# Nanobody design against a thiamine-binding protein domain-containing protein

Target sequence: MGLLSRPQTGGLRGNRTVVNTCRVEFVIEPFSDGQPGAHVLAGISAIEAQGLMVAMGPFGSVVEGPTEAVSDAISSMVKSAMADGANRVLVEVTTAP

Starting nanobody, numbered sequentially along the chain: EVQLVESGGGLVQPGGSLRLSCAASGRTFNTFGMGWYRQAPGKGRELVAGILPSLGFTGYADSVKGRFTISRDNAKNTLYLQMNSLRPEDTAVYYCAFELLDRARRELTFTTYWGQGTLVTVSS

Predicted structure:
């Protein structure tokens, strides 16, 4: 019974929903210098399988894209990385600049 | 641009200590990571230690773990490397690096700014 559910939605205010985007910075531990370990490659591969591009730095990585797609990809990354030996995953999600 | 000025290198005996400093100025607000690299004569530049400030992560090369400590002073915009228990194989030119995240052609890429380098010599 939501009769006071009268947000002013009957009128169109002219704006389309803008696709929300986000930026995720992450590290998959344990860290090893030189070459990424199997756990890191598994995590990054899981993100790339979703059609997103990962920027890899010497320690950490970044992915940007539509929030829904990135969120799904991060879920897959955590599962794959942990399955292949990650013991800690650090993630920071922010609005895209 | 980002400008990096390193200091603190020198000659030290094995087992000694040095503290390197890297003062950063310019447009540093996009900095993704910062770290120290080193290059021994005839070798490539290798990563020594790094910080990812947003993630609160620090990492070290295996060869220096437990002996070197990276830190920074946010108020002074300065990166430090405390080097203890120095060995002759630590002899190298040490470089400070700041990594900024940029977009090129709709792709995220890293741009690295380097300091001039400071020589550390560990010798009897």
């Amino acid at each position: 019974m939501g009769l006071l559910s009268r947000p002013q939605t009957g009128g169109l205010r002219g704006n389309r929903t803008v696709v929300n985007t986000c930026r995720v910075e992450f590290v998959i531990e344990p860290f090893s210098d030189g070459q990424p370990g199997a756990h890191v490659l598994a995590g990054i591969s899981a993100i790339e399988a979703q059609g997103l591009m990962v920027a890899m730095g010497p320690f950490g990585s970044v992915v940007e894209g539509p929030t829904e797609a990135v969120s799904d990809a991060i879920s897959s990354m955590v599962k794959s990385a942990m399955a292949d030996g990650a013991n800690r995953v650090l993630v920071e999600v922010t609005t895209a600049p | 641009e980002v400008q990096l000025v390193e200091s603190g290198g020198g000659l030290v005996q094995p087992g000694g200590s040095l503290r390197l400093s890297c003062a950063a100025s310019g447009r540093t607000f996009n900095t993704f990571g910062m770290g120290w690299y080193r290059q021994a004569p005839g070798k490539g530049r290798e990563l020594v230690a790094g910080i990812l400030p947003s993630l609160g992560f620090t990492g070290y090369a295996d060869s220096v773990k437990g002996r070197f400590t990276i830190s920074r002073d946010n108020a002074k915009n300065t990166l430090y490397l405390q080097m203890n228990s120095l060995r002759p194989e630590d002899t190298a030119v040490y470089y400070c690096a700041f990594e900024l995240l940029d977009r090129a052609r709709r792709e995220l890429t890293f741009t690295t700014y380097w300091g001039q380098g400071t020589l550390v010599t560990v010798s009897s």

All structures and binding outcomes here are computed predictions rather than experimental measurements.

## Trial 1: E99W/R106G

In the binder's CDR3, Glu99 touches target Pro58, while Arg106 has no stable contact. The predicted result of E99W/R106G is a large gain, and both mutations are carried forward. Trp99 reaches target Phe59 as well as Pro58, and its broad ring probably suits these nonpolar residues better than a carboxylate. Gly106 makes no steady contact, and this trial alone cannot divide the credit.

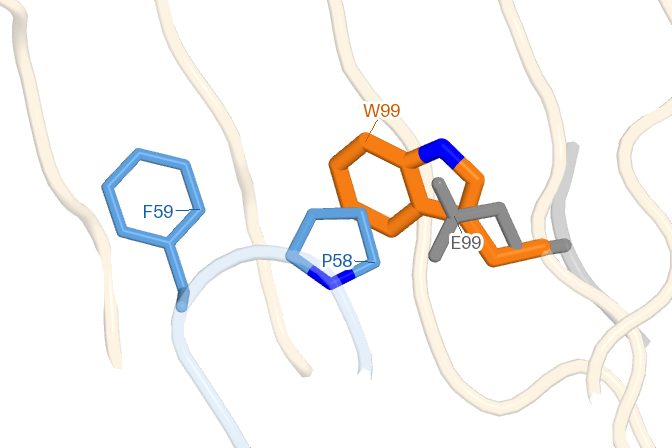
E99W beside target Pro58 and Phe59, with the old side chain gray, the new one orange and target residues blue. In every panel, a dashed line is a polar contact in that particular model; only those that persist from model to model count as bonds in the text.

## Trial 2: F57H/F110L

Binder Phe57, in CDR2, rests on target Val27, Glu29, Phe59 and Leu90; binder Phe110, in CDR3, covers target Ala55, Met56 and Gly57. With F57H/F110L, the modelled interaction is undermined. His57 hydrogen-bonds to Glu29 but loses Phe59, and Leu110 keeps only Ala55. Either loss of packing could be responsible.

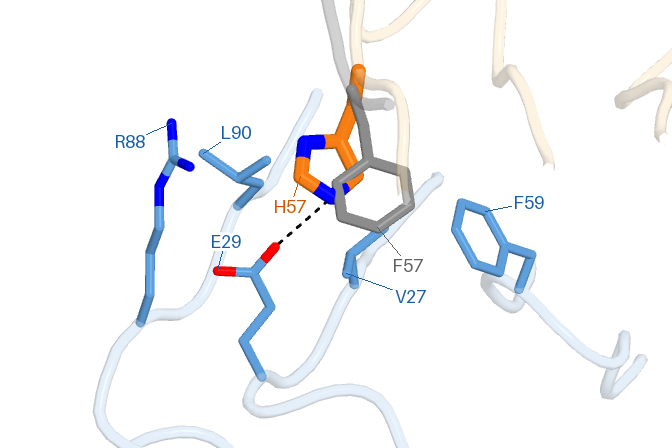
F57H with target Val27, Glu29, Phe59, Arg88 and Leu90.

## Trial 3: W99E

This mutation reverts binder Trp99, which lies against target Pro58 and Phe59. In predicted binding, W99E makes the binder inferior to the best design so far. Glu99 retains only Pro58. Because Gly106 stays in place, the comparison shows that tryptophan itself contributes, probably by reaching Phe59.

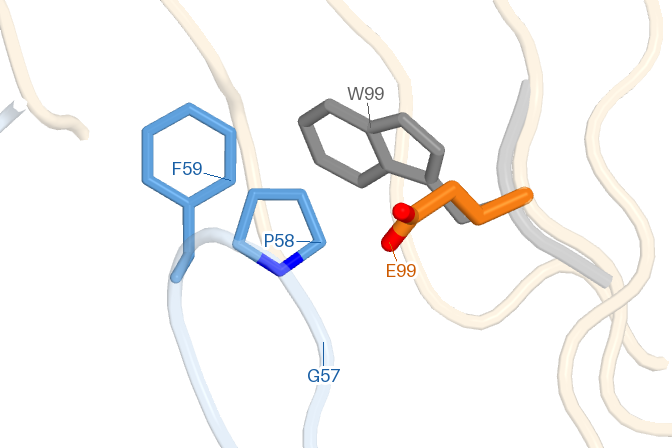
W99E with target Gly57, Pro58 and Phe59.

## Trial 4: F110L

Binder Phe110, over target Ala55, Met56 and Gly57, now changes alone. The computed verdict on F110L is a large loss. Leu110 gives up Met56, the pose shifts, and binder Leu55 loses target Glu25, Phe26 and Leu90. In this background, the flat ring may help hold the whole binder in position.

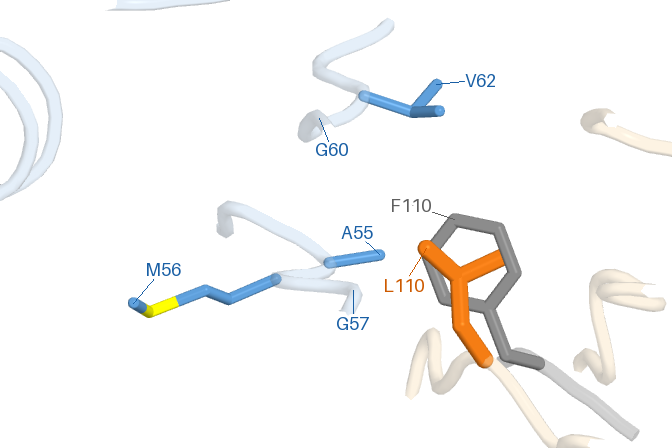
F110L with target Ala55, Met56, Gly57, Gly60 and Val62.

## Trial 5: W99V/L101R

In the binder's CDR3, Trp99 covers target Pro58 and Phe59, and Leu101 touches target Val62. Under W99V/L101R, the predicted interaction is severely undermined. Val99 only grazes Pro58. Arg101 forms a salt bridge with target Glu25 but sits near the positive target Arg23. Lost packing and charge repulsion may both contribute.

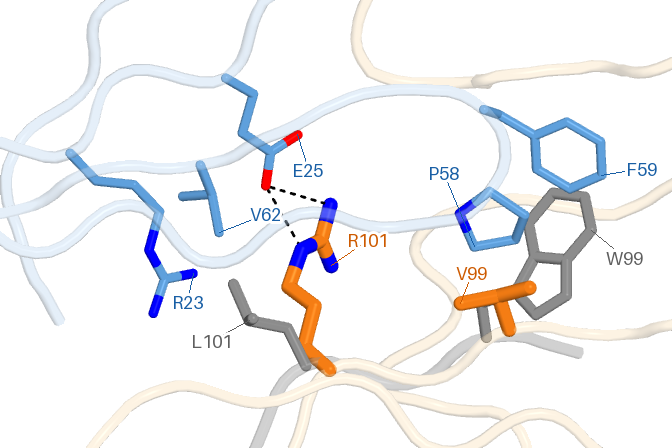
W99V/L101R with target Arg23, Glu25, Pro58, Phe59 and Val62.

## Trial 6: L55Q/F110P

Binder Leu55, in CDR2, nestles against target Glu25, Phe26, Leu90, Val91 and Glu92, while binder Phe110 covers target Ala55, Met56 and Gly57. L55Q/F110P is expected to bind far less well than the best design so far. The binder adopts a different pose, with Gln55 lacking a stable partner and Pro110 meeting target Pro36. Replacing two hydrophobic anchors at once probably leaves too little to hold the original arrangement.

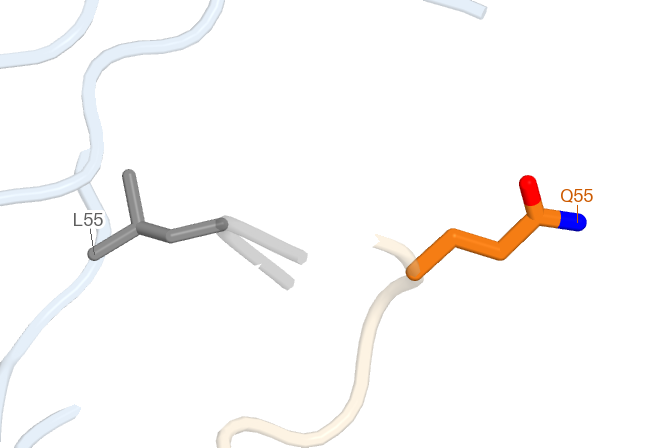
L55Q with the old binder laid onto the new pose, where no target residue is close enough to draw.

## Trial 7: F57D

The ring of binder Phe57 contacts target Val27, Glu29, Phe59 and Leu90. The binding prediction for F57D is a large loss. In a shifted pose, Asp57 touches target Leu4, forms salt bridges with target Arg6 and Arg23, and approaches the like-charged target Glu25. A small anion presumably fits poorly on the original greasy patch beside Glu29, and the new ion pairs do not compensate.

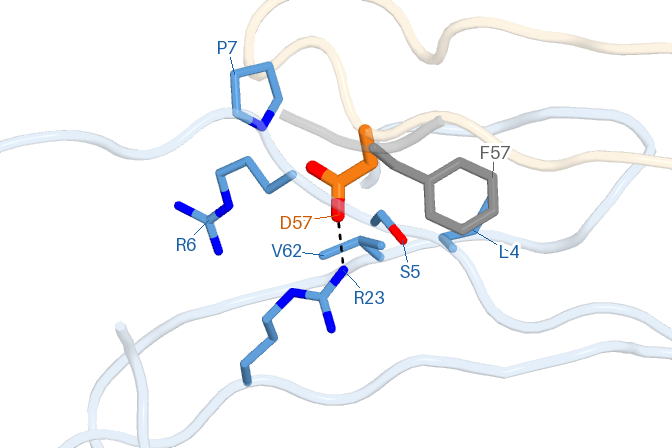
F57D with the old binder laid onto the new pose, showing target Leu4, Ser5, Arg6, Pro7, Arg23 and Val62.

## Trial 8: F57Y/W99F

Binder Phe57 sits on target Val27, Glu29, Phe59 and Leu90, and binder Trp99 on target Pro58 and Phe59. F57Y/W99F weakens the modelled interaction. Tyr57 loses Leu90, while Phe99 keeps both partners, though with a smaller ring. Either change might account for the decline.

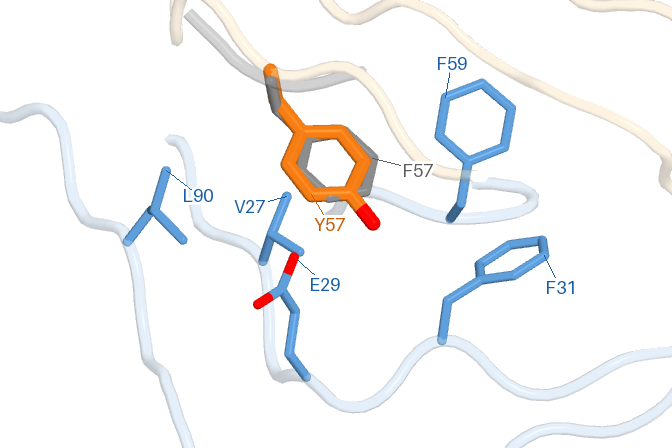
F57Y with target Val27, Glu29, Phe31, Phe59 and Leu90.

## Trial 9: L52I/F57L

In the binder's CDR2, Leu52 and Phe57 share target Phe59, and Phe57 also reaches target Val27, Glu29 and Leu90. L52I/F57L leaves the binder predictedly weaker than the best design so far. Ile52 keeps Phe59, but Leu57 loses Glu29 and Leu90, and binder Leu47 and Leu55 also shed contacts. Leucine may be too small to span this patch, although its effect is not isolated.

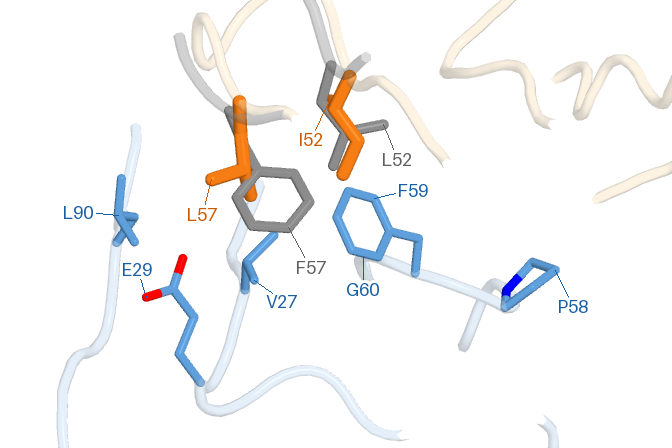
L52I/F57L with target Val27, Glu29, Pro58, Phe59, Gly60 and Leu90.

## Trial 10: G50L

Binder Gly50, in CDR2, just brushes target Phe59. The computed call for G50L is a loss. Leu50 contacts Phe59, but binder Leu52 and Phe57 both lose it. Glycine probably leaves room for the target's ring to settle among these neighbours.

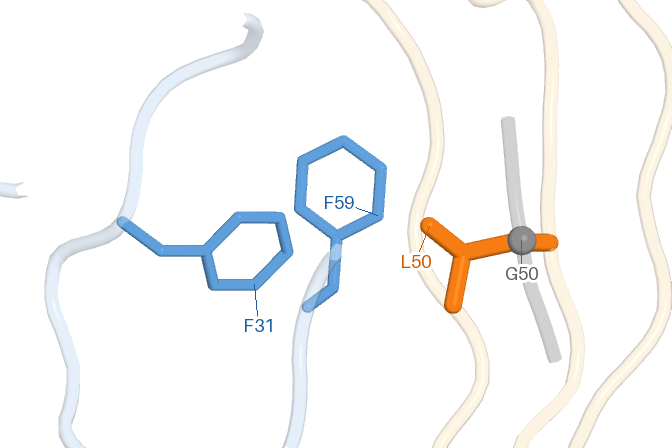
G50L with target Phe31 and Phe59.

## Trial 11: L101I

Binder Leu101 lies against target Val62. With L101I, the predicted interaction is reinforced, and the mutation is kept. Ile101 leans on target Arg23, binder Phe110 picks up Val62, and binder Glu107 reaches target Met53. Moving the side chain's branch point may let CDR3 seat more closely.

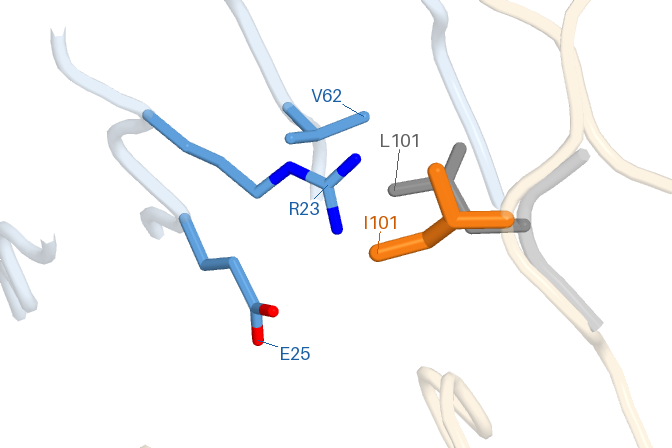
L101I with target Arg23, Glu25 and Val62.

## Trial 12: R105L/F110L

In the binder's CDR3, Arg105 has no lasting contact, while Phe110 now spans target Ala55, Met56, Gly57 and Val62. In modelled binding, R105L/F110L is about on par with the best design so far, and is not adopted. Leu105 finds no stable partner, and Leu110 keeps Ala55 and Val62. Binder Ile101 gains Val62 and binder Leu108 gains Ala55, which may offset the missing ring. The contrast with trial 4 could stem from either Ile101 or Leu105.

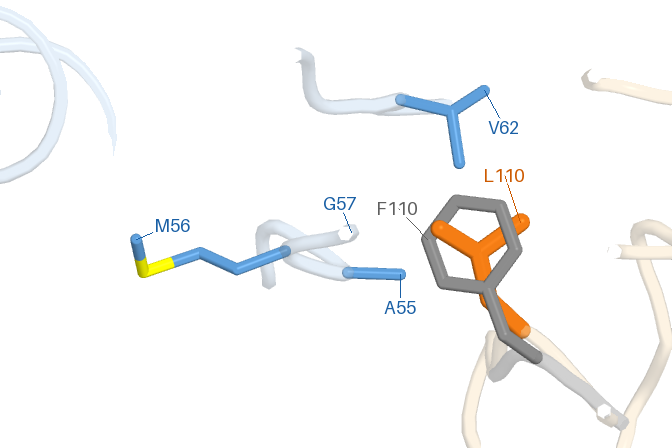
F110L with target Ala55, Met56, Gly57 and Val62.

## Trial 13: N30S/T109D

Binder Asn30, in CDR1, grazes target Arg23, and binder Thr109, in CDR3, grazes target Ala55. The prediction for N30S/T109D is a large loss. Ser30 has no steady contact, and Asp109 still only brushes Ala55. The pose shifts, with binder Phe32 and Leu55 both losing target Glu25. The slight contacts at the mutated positions do not explain so large an effect.

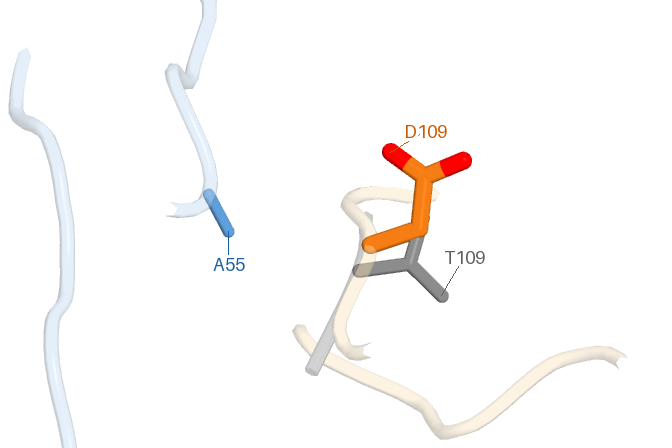
T109D beside target Ala55.

## Trial 14: F29S/E107Q

Binder Phe29, in CDR1, has no stable contact, and binder Glu107, in CDR3, touches target Met53. F29S/E107Q strengthens the computed interaction, and both mutations are carried forward. Ser29 also lacks a partner, and Gln107 stays on Met53, so the contacts do not explain the gain. A neutral amide may sit more comfortably beside methionine, but neither mutation is tested alone.

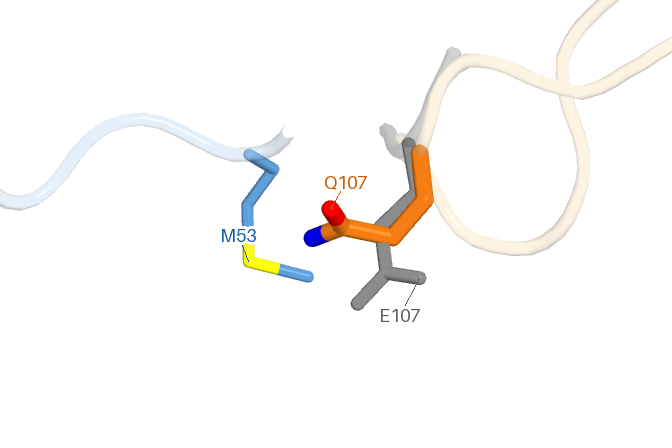
E107Q beside target Met53.

## Trial 15: F57Y/I101D

Binder Phe57 covers target Val27, Glu29, Phe59 and Leu90, while binder Ile101 touches target Arg23 and Val62. F57Y/I101D is expected to bind less well than the best design so far. Tyr57 keeps its partners and adds a hydrogen bond to Glu29. Asp101 forms a salt bridge with Arg23 but loses Val62, and binder Asn30 loses a hydrogen bond to Arg23. The ion pair may be poor compensation for nonpolar packing.

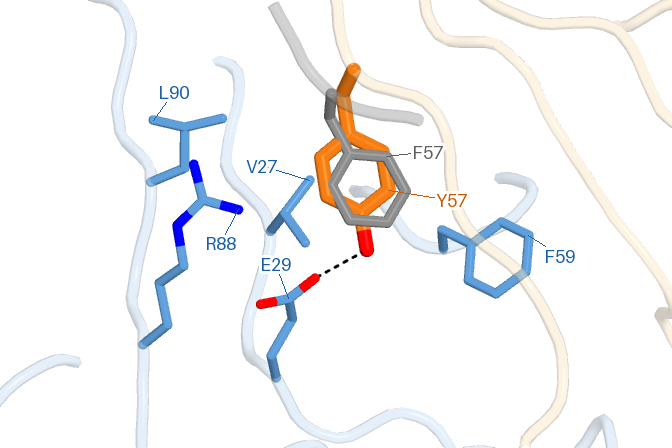
F57Y with target Val27, Glu29, Phe59, Arg88 and Leu90.

## Trial 16: R103H

Binder Arg103, in CDR3, forms a salt bridge with target Glu64. The binding prediction for R103H is essentially no change, and Arg103 is retained. His103 hydrogen-bonds to Glu64, suggesting that a polar partner suffices without a full positive charge.

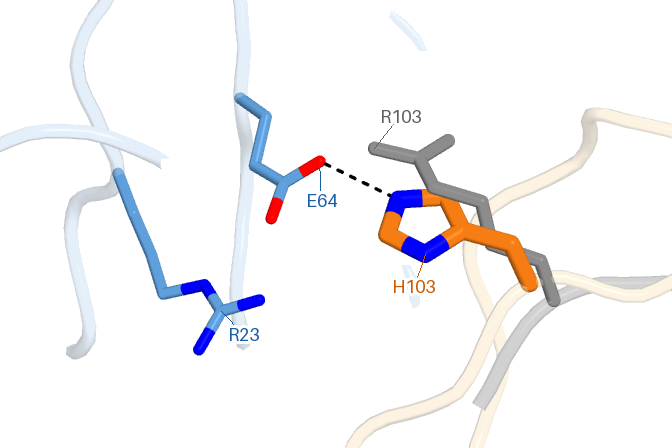
R103H with target Arg23 and Glu64.

## Trial 17: F57Y/L108I

Binder Phe57 rests on target Val27, Glu29, Phe59 and Leu90, and binder Leu108, in CDR3, on target Val62, Val63 and Glu64. F57Y/L108I leaves the modelled interaction largely undisturbed, and is not adopted. Tyr57 again adds a hydrogen bond to Glu29, while Ile108 trades Val63 for target Ala55. Tyrosine thus seems tolerable, which hints that W99F and I101D drive the losses in trials 8 and 15.

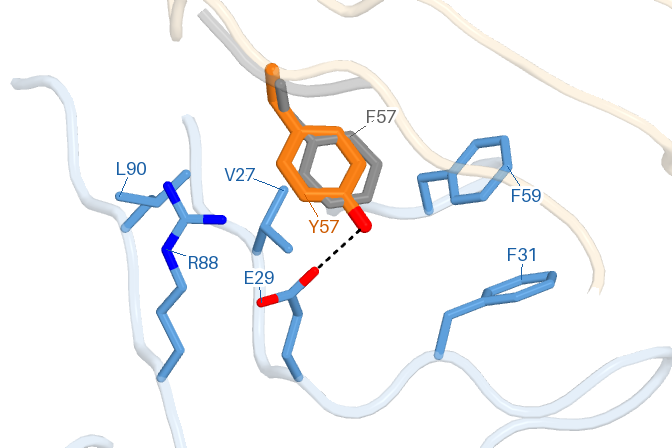
F57Y with target Val27, Glu29, Phe31, Phe59, Arg88 and Leu90.

## The best design

The best design comes from trial 14 and carries F29S/E99W/L101I/R106G/E107Q. It is predicted to bind far better than the starting nanobody, with a confidently modelled interface.

Its sequence: EVQLVESGGGLVQPGGSLRLSCAASGRTSNTFGMGWYRQAPGKGRELVAGILPSLGFTGYADSVKGRFTISRDNAKNTLYLQMNSLRPEDTAVYYCAFWLIDRARGQLTFTTYWGQGTLVTVSS

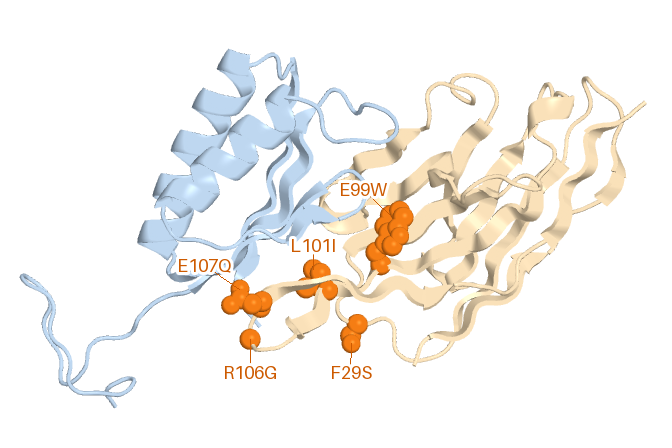
The final complex, with the target pale blue, the binder pale orange and side chains that differ from the start as orange spheres.

## What this target wants from a binder

The predictions favor hydrophobic coverage of the target's strands and its Pro58–Phe59 loop. Target Phe59 is best surrounded by binder Leu47, Leu52, Phe57 and a large ring at 99, preferably tryptophan, with Gly50 leaving room. Binder position 57 suits phenylalanine, or perhaps tyrosine, reaching target Val27 and Leu90. Binder Leu55 covers target Phe26 and Leu90 through Glu92.

Around target Val62, the models favor binder Phe32, isoleucine at 101, a branched nonpolar residue at 108, and phenylalanine at 110, where leucine is tolerated in only one setting. At the edges, target Glu64 accepts arginine or histidine at binder position 103, and Gln107 accompanies a predicted gain beside target Met53.

The changes to avoid are bulk at binder position 50, smaller side chains at 57 and 99, and the pairs L55Q/F110P and N30S/T109D. Charges at 57, 99 or 101 also accompany weaker predicted binding, even when they form new salt bridges.